Scientist: The target is a bacterial adenylate kinase, the enzyme that interconverts adenine nucleotides, and the binder is a nanobody.

Target sequence: MNIVFLGPPGAGKGTYADILSNMLNLPVIATGDLFRAEIERGTELGKKVEHYVKTGELVPDDIVIKLIENIIDSEEAKGGVIFDGFPRTVAQAKKLDELLAQRGKGIDIVIELSVPDDVIVRRLSSRRICPKCGRIYNLISNPPKDDEKCDFDGEKLIQRDDDKPETIRKRLKVYYERSAPLVSYYKSGKASKYLIIDTSRSVEDGYKNMIAALKGLGFELRTR

Starting nanobody: DVQLVESGGGLVQAGGSLRLSCAASGFNVRVNDMYWGRQAPGKGREWVSGISRFGGVTYYADSVKGRFTISRDNAKNTLYLQMNNLKPEDTALYYCARDPLGNDSPIYWGQGTQVTVSS

Folding the sequences together gives this model.
Amino acid sequence: MNIVFLGPPGAGKGTYADILSNMLNLPVIATGDLFRAEIERGTELGKKVEHYVKTGELVPDDIVIKLIENIIDSEEAKGGVIFDGFPRTVAQAKKLDELLAQRGKGIDIVIELSVPDDVIVRRLSSRRICPKCGRIYNLISNPPKDDEKCDFDGEKLIQRDDDKPETIRKRLKVYYERSAPLVSYYKSGKASKYLIIDTSRSVEDGYKNMIAALKGLGFELRTR
Amino acid sequence: DVQLVESGGGLVQAGGSLRLSCAASGFNVRVNDMYWGRQAPGKGREWVSGISRFGGVTYYADSVKGRFTISRDNAKNTLYLQMNNLKPEDTALYYCARDPLGNDSPIYWGQGTQVTVSS
């Protein structure tokens, strides 16, 4: 079973993808995390993408697609995968459909996370990041133990410049403009099912909303 | 509830070997990136090794490359660290960790198991 998560920054895609991954025993493809691992290993792929990852530039589609292809063929992906942060364009979505079709597979479910803009602004403006290890905290929902310092290495946490409220609203506008064709692509029947899940409240409420929607489609789920 | 329980530590002579285990519950090791870390007396914490949820992709700190091997048994939901040719500088509290996805997700780690390497 292959699942795509869609949603703006701050919607909780990583959190809900992680929950669903452990419930369905399906690995998450989060391309940023996978590229960082390749860079740390010093692989040929890591060398190709190091520049893009370190400067925050987008990795070229042909490199991303090759990574996805290798993962789809892995033993861990036999039962399917959860895509987080990919595809981001219709061109990427069409390439993914082609790769899956070659293997007799397709996208079974698209899950769009829905959150009001004001809630996203509150969530992202409270986010803090360790500049040394990259760990993420939230001053409201997952604060560090002491003095805005990383729990692991003690480094002082920073706020990203693009986590300021005015910048967050601009990021949301860009996201919605860029996502509209991708949403239309999947809703046109390119995925077997399309779900919209409200994640504006607690993680527990969003979890219950997601479980109810998936059970409504007839999937057997473990309640965790 | 997520739980990680390390075992297999102890006292060993330099040049010896130990195998550490990390029994996991509340999540599936198979679909998670898993790590070993350590903290020596008077030193900061460091990552030792990691294993990707997409098997065969492993990471090692330079100080342990060629001596340590990370592995997992998905059927037992257990992470392992085989430590060979141990040195006194490997003396530390060793712990396993799960770093879940998401901005608000806490890191899960165990209480650790002590490894002491005598000269």

Where do they meet?

Colleague: The site spans the target's helices and loops from Gly14 to Arg41, with nearby Ile71 and Glu76, and extends to Arg135, Ile136 and Phe152. Numbering is sequential along each chain, with no antibody scheme. All structures and changes in binding here are computed, and none has been checked by experiment.

Scientist: What does Phe27His do in the nanobody's CDR1?

Colleague: Phe27 only grazes target Asn22 and Arg224. The predicted effect is negative, and the variant cannot be placed reliably. Such marginal contacts do not explain the loss.

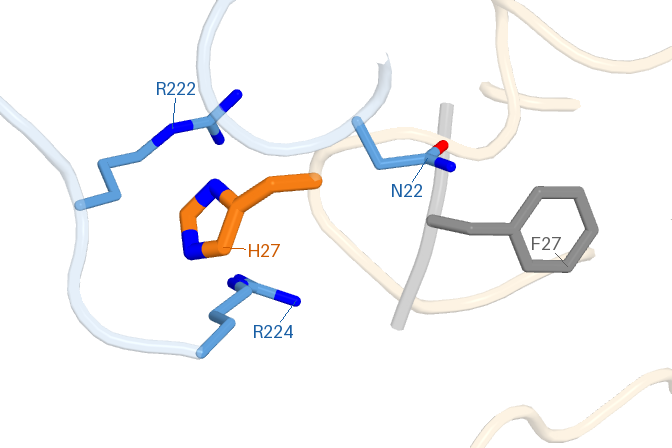
Phe27His overlaid on the earlier pose near target Asn22, Arg222 and Arg224, with the old side chain gray, the new one orange and target residues blue. Throughout, dashed lines are the polar contacts of just the one model drawn; the text goes by what most predictions agree on, which may be fewer bonds.

Scientist: And Asn28Gln/Asp104Ser?

Colleague: Asn28 in CDR1 hydrogen-bonds to target Asn22 and Asn25, while Asp104 in CDR3 brushes target Thr15, Asn138, Ser141 and Asn142. Predicted binding is essentially unchanged, so the start remains the incumbent, our best design so far. Gln28 keeps only the bond from its backbone to Asn22, and Ser104 bonds to Thr15, so the changes may offset each other.

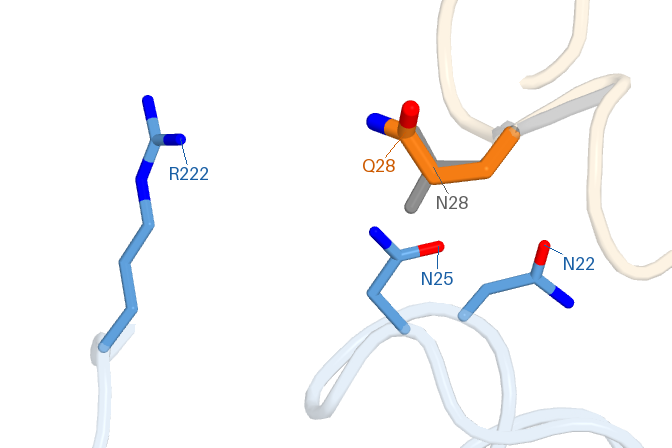
Asn28Gln beside target Asn22, Asn25 and Arg222.

Scientist: What about Gly55Tyr/Leu101Tyr?

Colleague: The backbone of Gly55 in CDR2 hydrogen-bonds to target Glu76, and Leu101 in CDR3 rests against target Val28. The pair is predicted to boost binding, and this variant becomes the incumbent. Tyr55 meets target Leu34, Ala37, Arg41 and Ile71. Tyr101 lies among target Gly14, Ala17, Asp18, Val28 and Ala30 and hydrogen-bonds to Asp84. Binder Arg53 also gains a salt bridge to target Asp33. Both rings probably fill unused space, though this variant cannot separate their contributions.

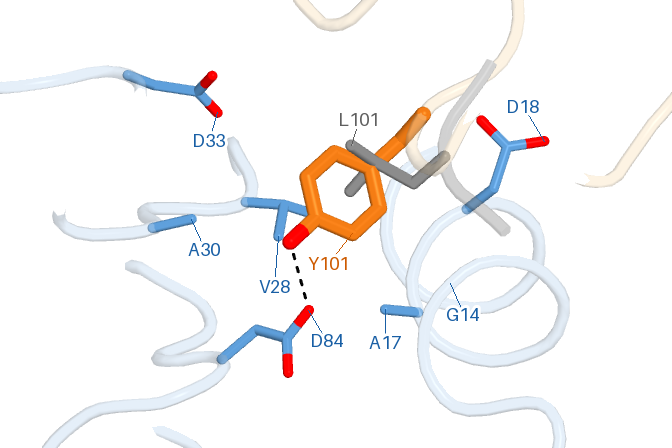
Leu101Tyr among target Gly14, Asp18, Val28 and Asp84.

Scientist: With both tyrosines carried forward, how does Tyr101Trp fare?

Colleague: It replaces the ring that reaches from target Val28 to Asp84. The result is a large predicted loss, with no dependable binding pose. Tryptophan is bulkier and lacks the hydroxyl, so an aromatic ring alone seems insufficient.

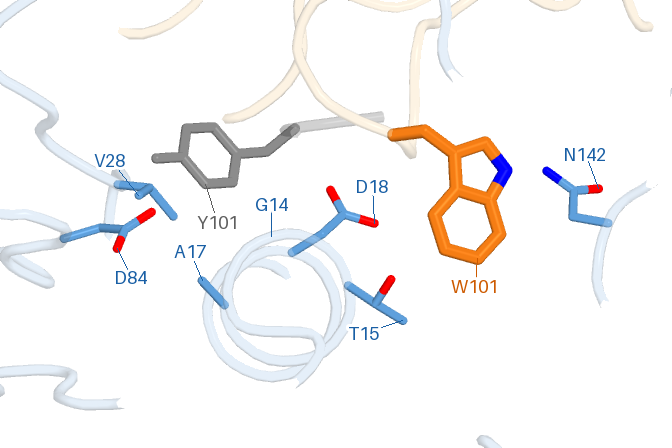
Tyr101Trp overlaid on the earlier pose near target Gly14, Asp18, Val28 and Asp84.

Scientist: And Tyr101Glu/Gly102Ile?

Colleague: Tyr101 sits against target Asp18 and Asp84, and Gly102 lightly contacts target Gly14 and Ile136. The predicted effect is strongly negative, and the placement becomes uncertain. Glutamate could be repelled by the aspartates, or isoleucine could crowd the loop, or both.

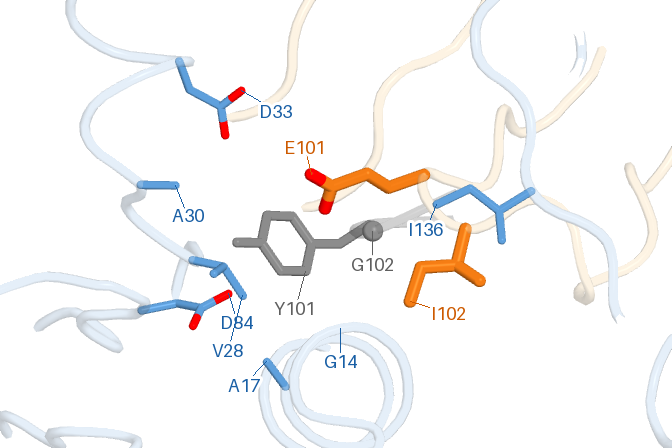
Tyr101Glu/Gly102Ile overlaid on the earlier pose near target Gly14, Val28, Asp84 and Ile136.

Scientist: What happens with Tyr55Gly/Pro100Ser?

Colleague: Tyr55 covers target Leu34, Ala37, Arg41 and Ile71, while Pro100 in CDR3 just reaches target Asp18. This is predicted to diminish binding. Gly55 bonds through its backbone to target Glu76, Ser100 finds no lasting partner, and binder Arg53 loses its salt bridge. Losing the ring's packing is a plausible cause, but the serine may share responsibility.

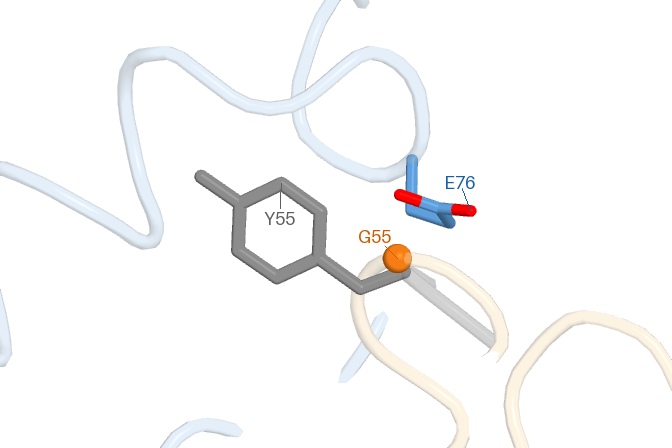
Tyr55Gly near target Glu76, with the old binder overlaid on the new pose.

Scientist: How about Ile107Leu, further along CDR3?

Colleague: Ile107 leans on target Arg135 and Phe152. The predicted loss is large, and no trustworthy pose emerges. Leucine is the same size but branches farther from the backbone, so shape may matter here, either for that contact or for supporting the loop.

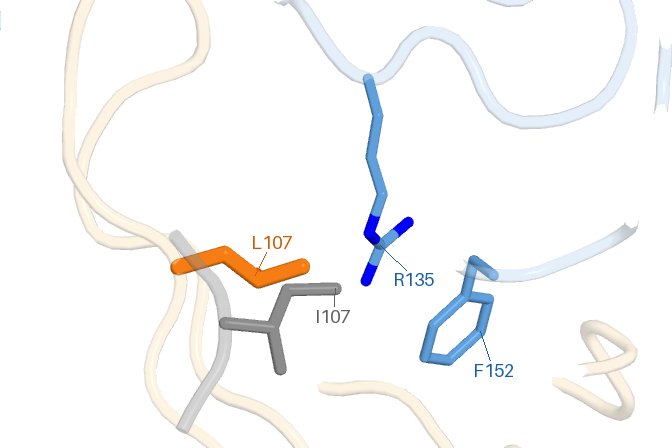
Ile107Leu beside target Arg135 and Phe152.

Scientist: What does Phe54Ser do in CDR2?

Colleague: Phe54 contacts target Pro27, Ile29, Ile71, Glu76 and Ala77. Serine is predicted to diminish binding sharply, leaving the complex poorly defined. A small polar side chain probably cannot cover this largely hydrophobic patch.

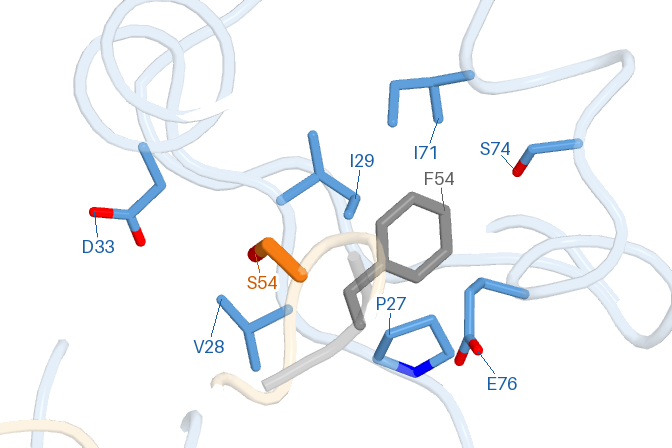
Phe54Ser near target Pro27, Ile29, Ile71 and Glu76.

Scientist: And Ser105Tyr in CDR3?

Colleague: Ser105 makes only glancing contact with target Thr15 and Asn142. The predicted effect is strongly negative. With no reliable pose the cause is unclear, though the loop may lack room for a ring here.

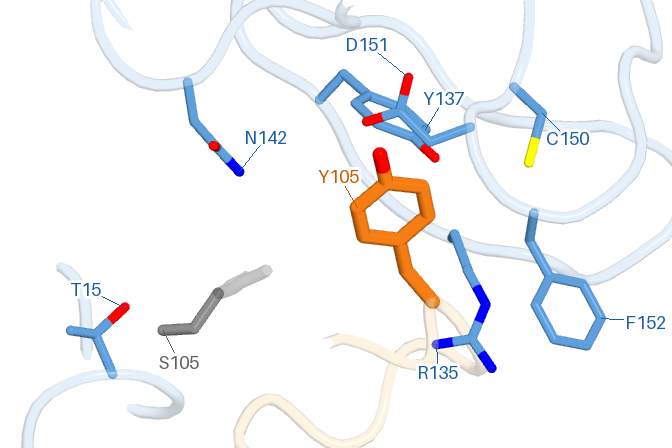
Ser105Tyr overlaid on the earlier pose near target Thr15, Arg135, Asn142 and Phe152.

Scientist: What about Phe54Asn/Tyr101His?

Colleague: Phe54 occupies the patch around target Ile29 and Ile71, and Tyr101 bonds to target Asp84. Together the substitutions bring a large predicted loss and no convincing placement. Asparagine may be too polar for the patch and histidine too short for that bond, but their effects cannot be told apart.

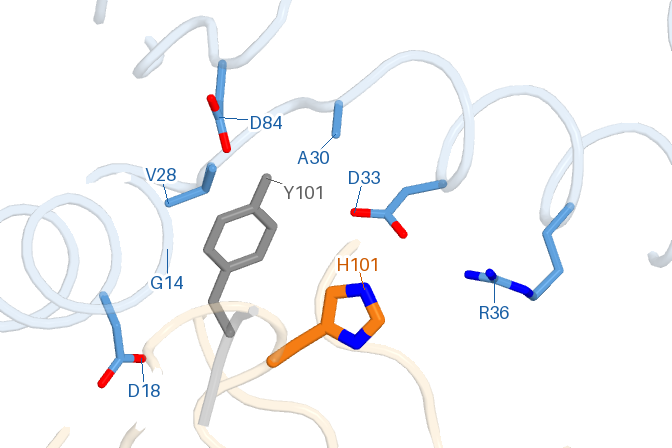
Tyr101His overlaid on the earlier pose near target Gly14, Asp18, Val28 and Asp84.

Scientist: How does Pro100Asn compare with the incumbent?

Colleague: Pro100 has just its faint contact with target Asp18. The predicted gain is large, making this the new incumbent. Asn100 merely skims target Arg135. Binder Phe54 shifts from target Pro27, Glu76 and Ala77 toward Asp33 and Leu34, and the binder's own Asp33 comes near the target's Asp33, a potential repulsion. These contacts do not explain the gain; removing proline's backbone constraint may let CDR3 settle better.

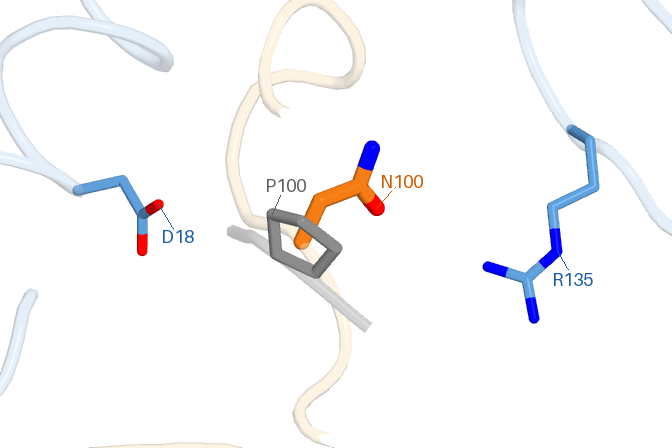
Pro100Asn with target Asp18 and Arg135.

Scientist: Keeping Asn100, what does Phe54Ile do?

Colleague: Phe54 now touches target Ile29, Asp33, Leu34, Ala37 and Ile71. The predicted effect is positive, so Ile54 joins the incumbent. It packs only against Ala37, and binder Tyr101 loses target Ala30, but the binder's and target's Asp33 are no longer close. A smaller side chain that is still hydrophobic may suit the patch while easing that repulsion.

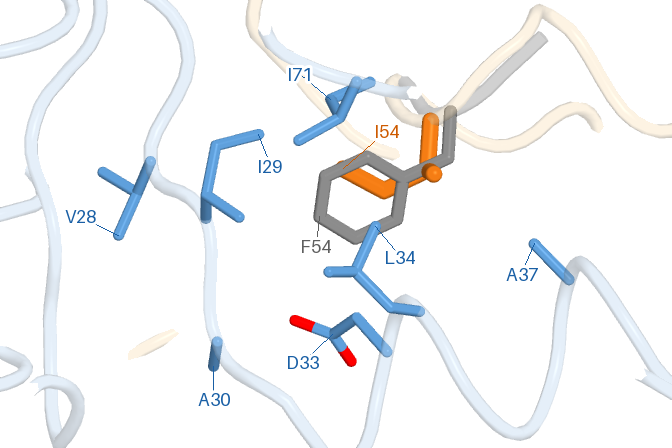
Phe54Ile near target Ile29, Asp33, Leu34, Ala37 and Ile71.

Scientist: And Arg53Gln/Gly102Ser?

Colleague: Arg53 in CDR2 forms the salt bridge to target Asp33 and bonds to the backbone of target Val28, while Gly102 grazes target Gly14 and Thr15. The pair is predicted to diminish binding greatly. Gln53 keeps the backbone bond and touches target Pro27, but the salt bridge is gone, and Ser102 presses against Gly14. Lost charge pairing or crowding in the loop could be responsible.

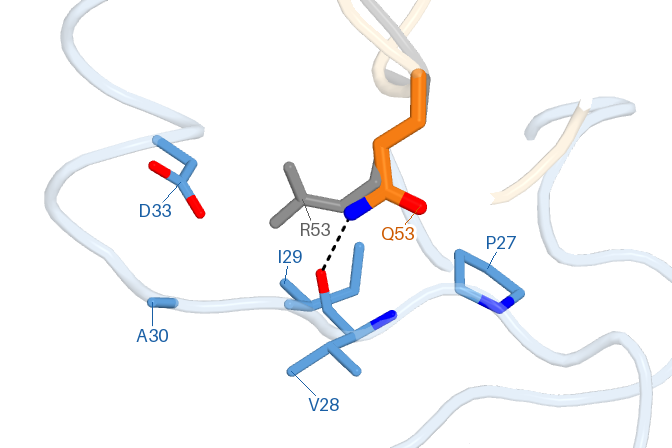
Arg53Gln beside target Pro27, Val28 and Asp33.

Scientist: What if Tyr101Leu restores the starting residue?

Colleague: In this incumbent, Tyr101 contacts target Gly14, Asp18 and Val28 and hydrogen-bonds to Asp84. Reverting it gives a large predicted loss. Leu101 holds no consistent contact with the target, although binder Asn100 now meets Asp18. This substitution isolates the tyrosine's value, which likely comes from its reach and its hydroxyl together.

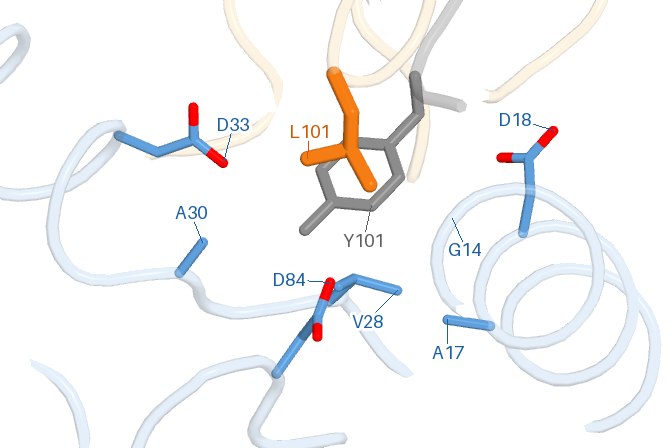
Tyr101Leu among target Gly14, Asp18, Val28 and Asp84.

Scientist: How about Asn103Pro?

Colleague: Asn103 in CDR3 lies against target Ile136. Here the predicted effect is strongly negative. Pro103 keeps that contact and adds target Arg127, but binder Tyr101 loses its packing with target Gly14, Asp18 and Val28. Proline probably reshapes the loop and unseats the tyrosine.

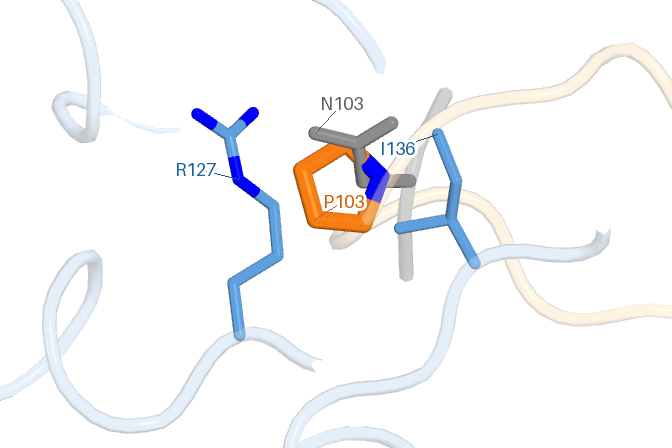
Asn103Pro beside target Arg127 and Ile136.

Scientist: And Gly102Asn?

Colleague: Gly102 sits at the edge of contact with target Gly14 and Thr15. Asparagine is predicted to diminish binding severely. It only brushes target Ile136, while binder Tyr101 loses contact with target Asp18. Glycine's small size or backbone freedom may be needed here, which also fits the paired variants carrying isoleucine or serine.

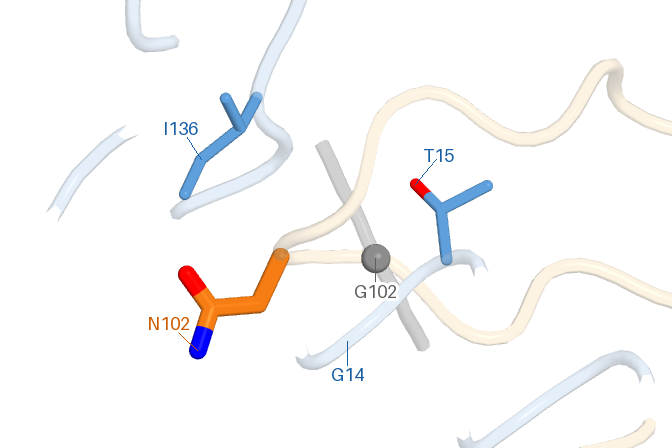
Gly102Asn near target Gly14, Thr15 and Ile136.

Scientist: Which design ranks highest overall?

Colleague: The one carrying Phe54Ile/Gly55Tyr/Pro100Asn/Leu101Tyr. It shows a large predicted gain over the start, and its interface is modelled with confidence.

Final nanobody: DVQLVESGGGLVQAGGSLRLSCAASGFNVRVNDMYWGRQAPGKGREWVSGISRIYGVTYYADSVKGRFTISRDNAKNTLYLQMNNLKPEDTALYYCARDNYGNDSPIYWGQGTQVTVSS

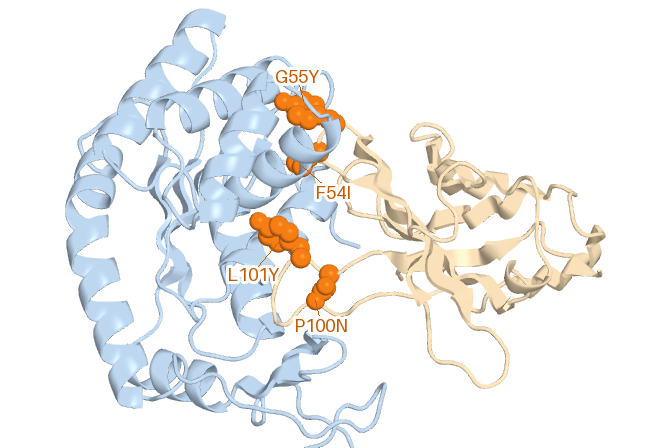
The final complex, with the target pale blue, the binder pale orange and side chains that differ from the start as orange spheres.

Scientist: So what does this target want from a binder?

Colleague: In CDR3, the predictions favor tyrosine at 101, packed against target Gly14, Asp18 and Val28 and bonded to Asp84. Around it they prefer asparagine over proline at both 100 and 103, glycine at 102, serine over tyrosine at 105, and isoleucine over leucine at 107.

In CDR2 they favor a compact hydrophobic residue at 54, near target Ala37. Arginine at 53, paired with target Asp33, and tyrosine at 55, against target Arg41 and Ile71, also look useful, though that evidence comes only from paired substitutions. CDR1 supplies contacts along target Asn22 to Pro27 and does better with phenylalanine than histidine at its own position 27, while binder Arg98 keeps a salt bridge to target Asp18.

The predictions argue against a small polar residue at binder position 54, against replacing Tyr101, and against neighboring substitutions that pull that tyrosine off the target, even when they add a contact of their own.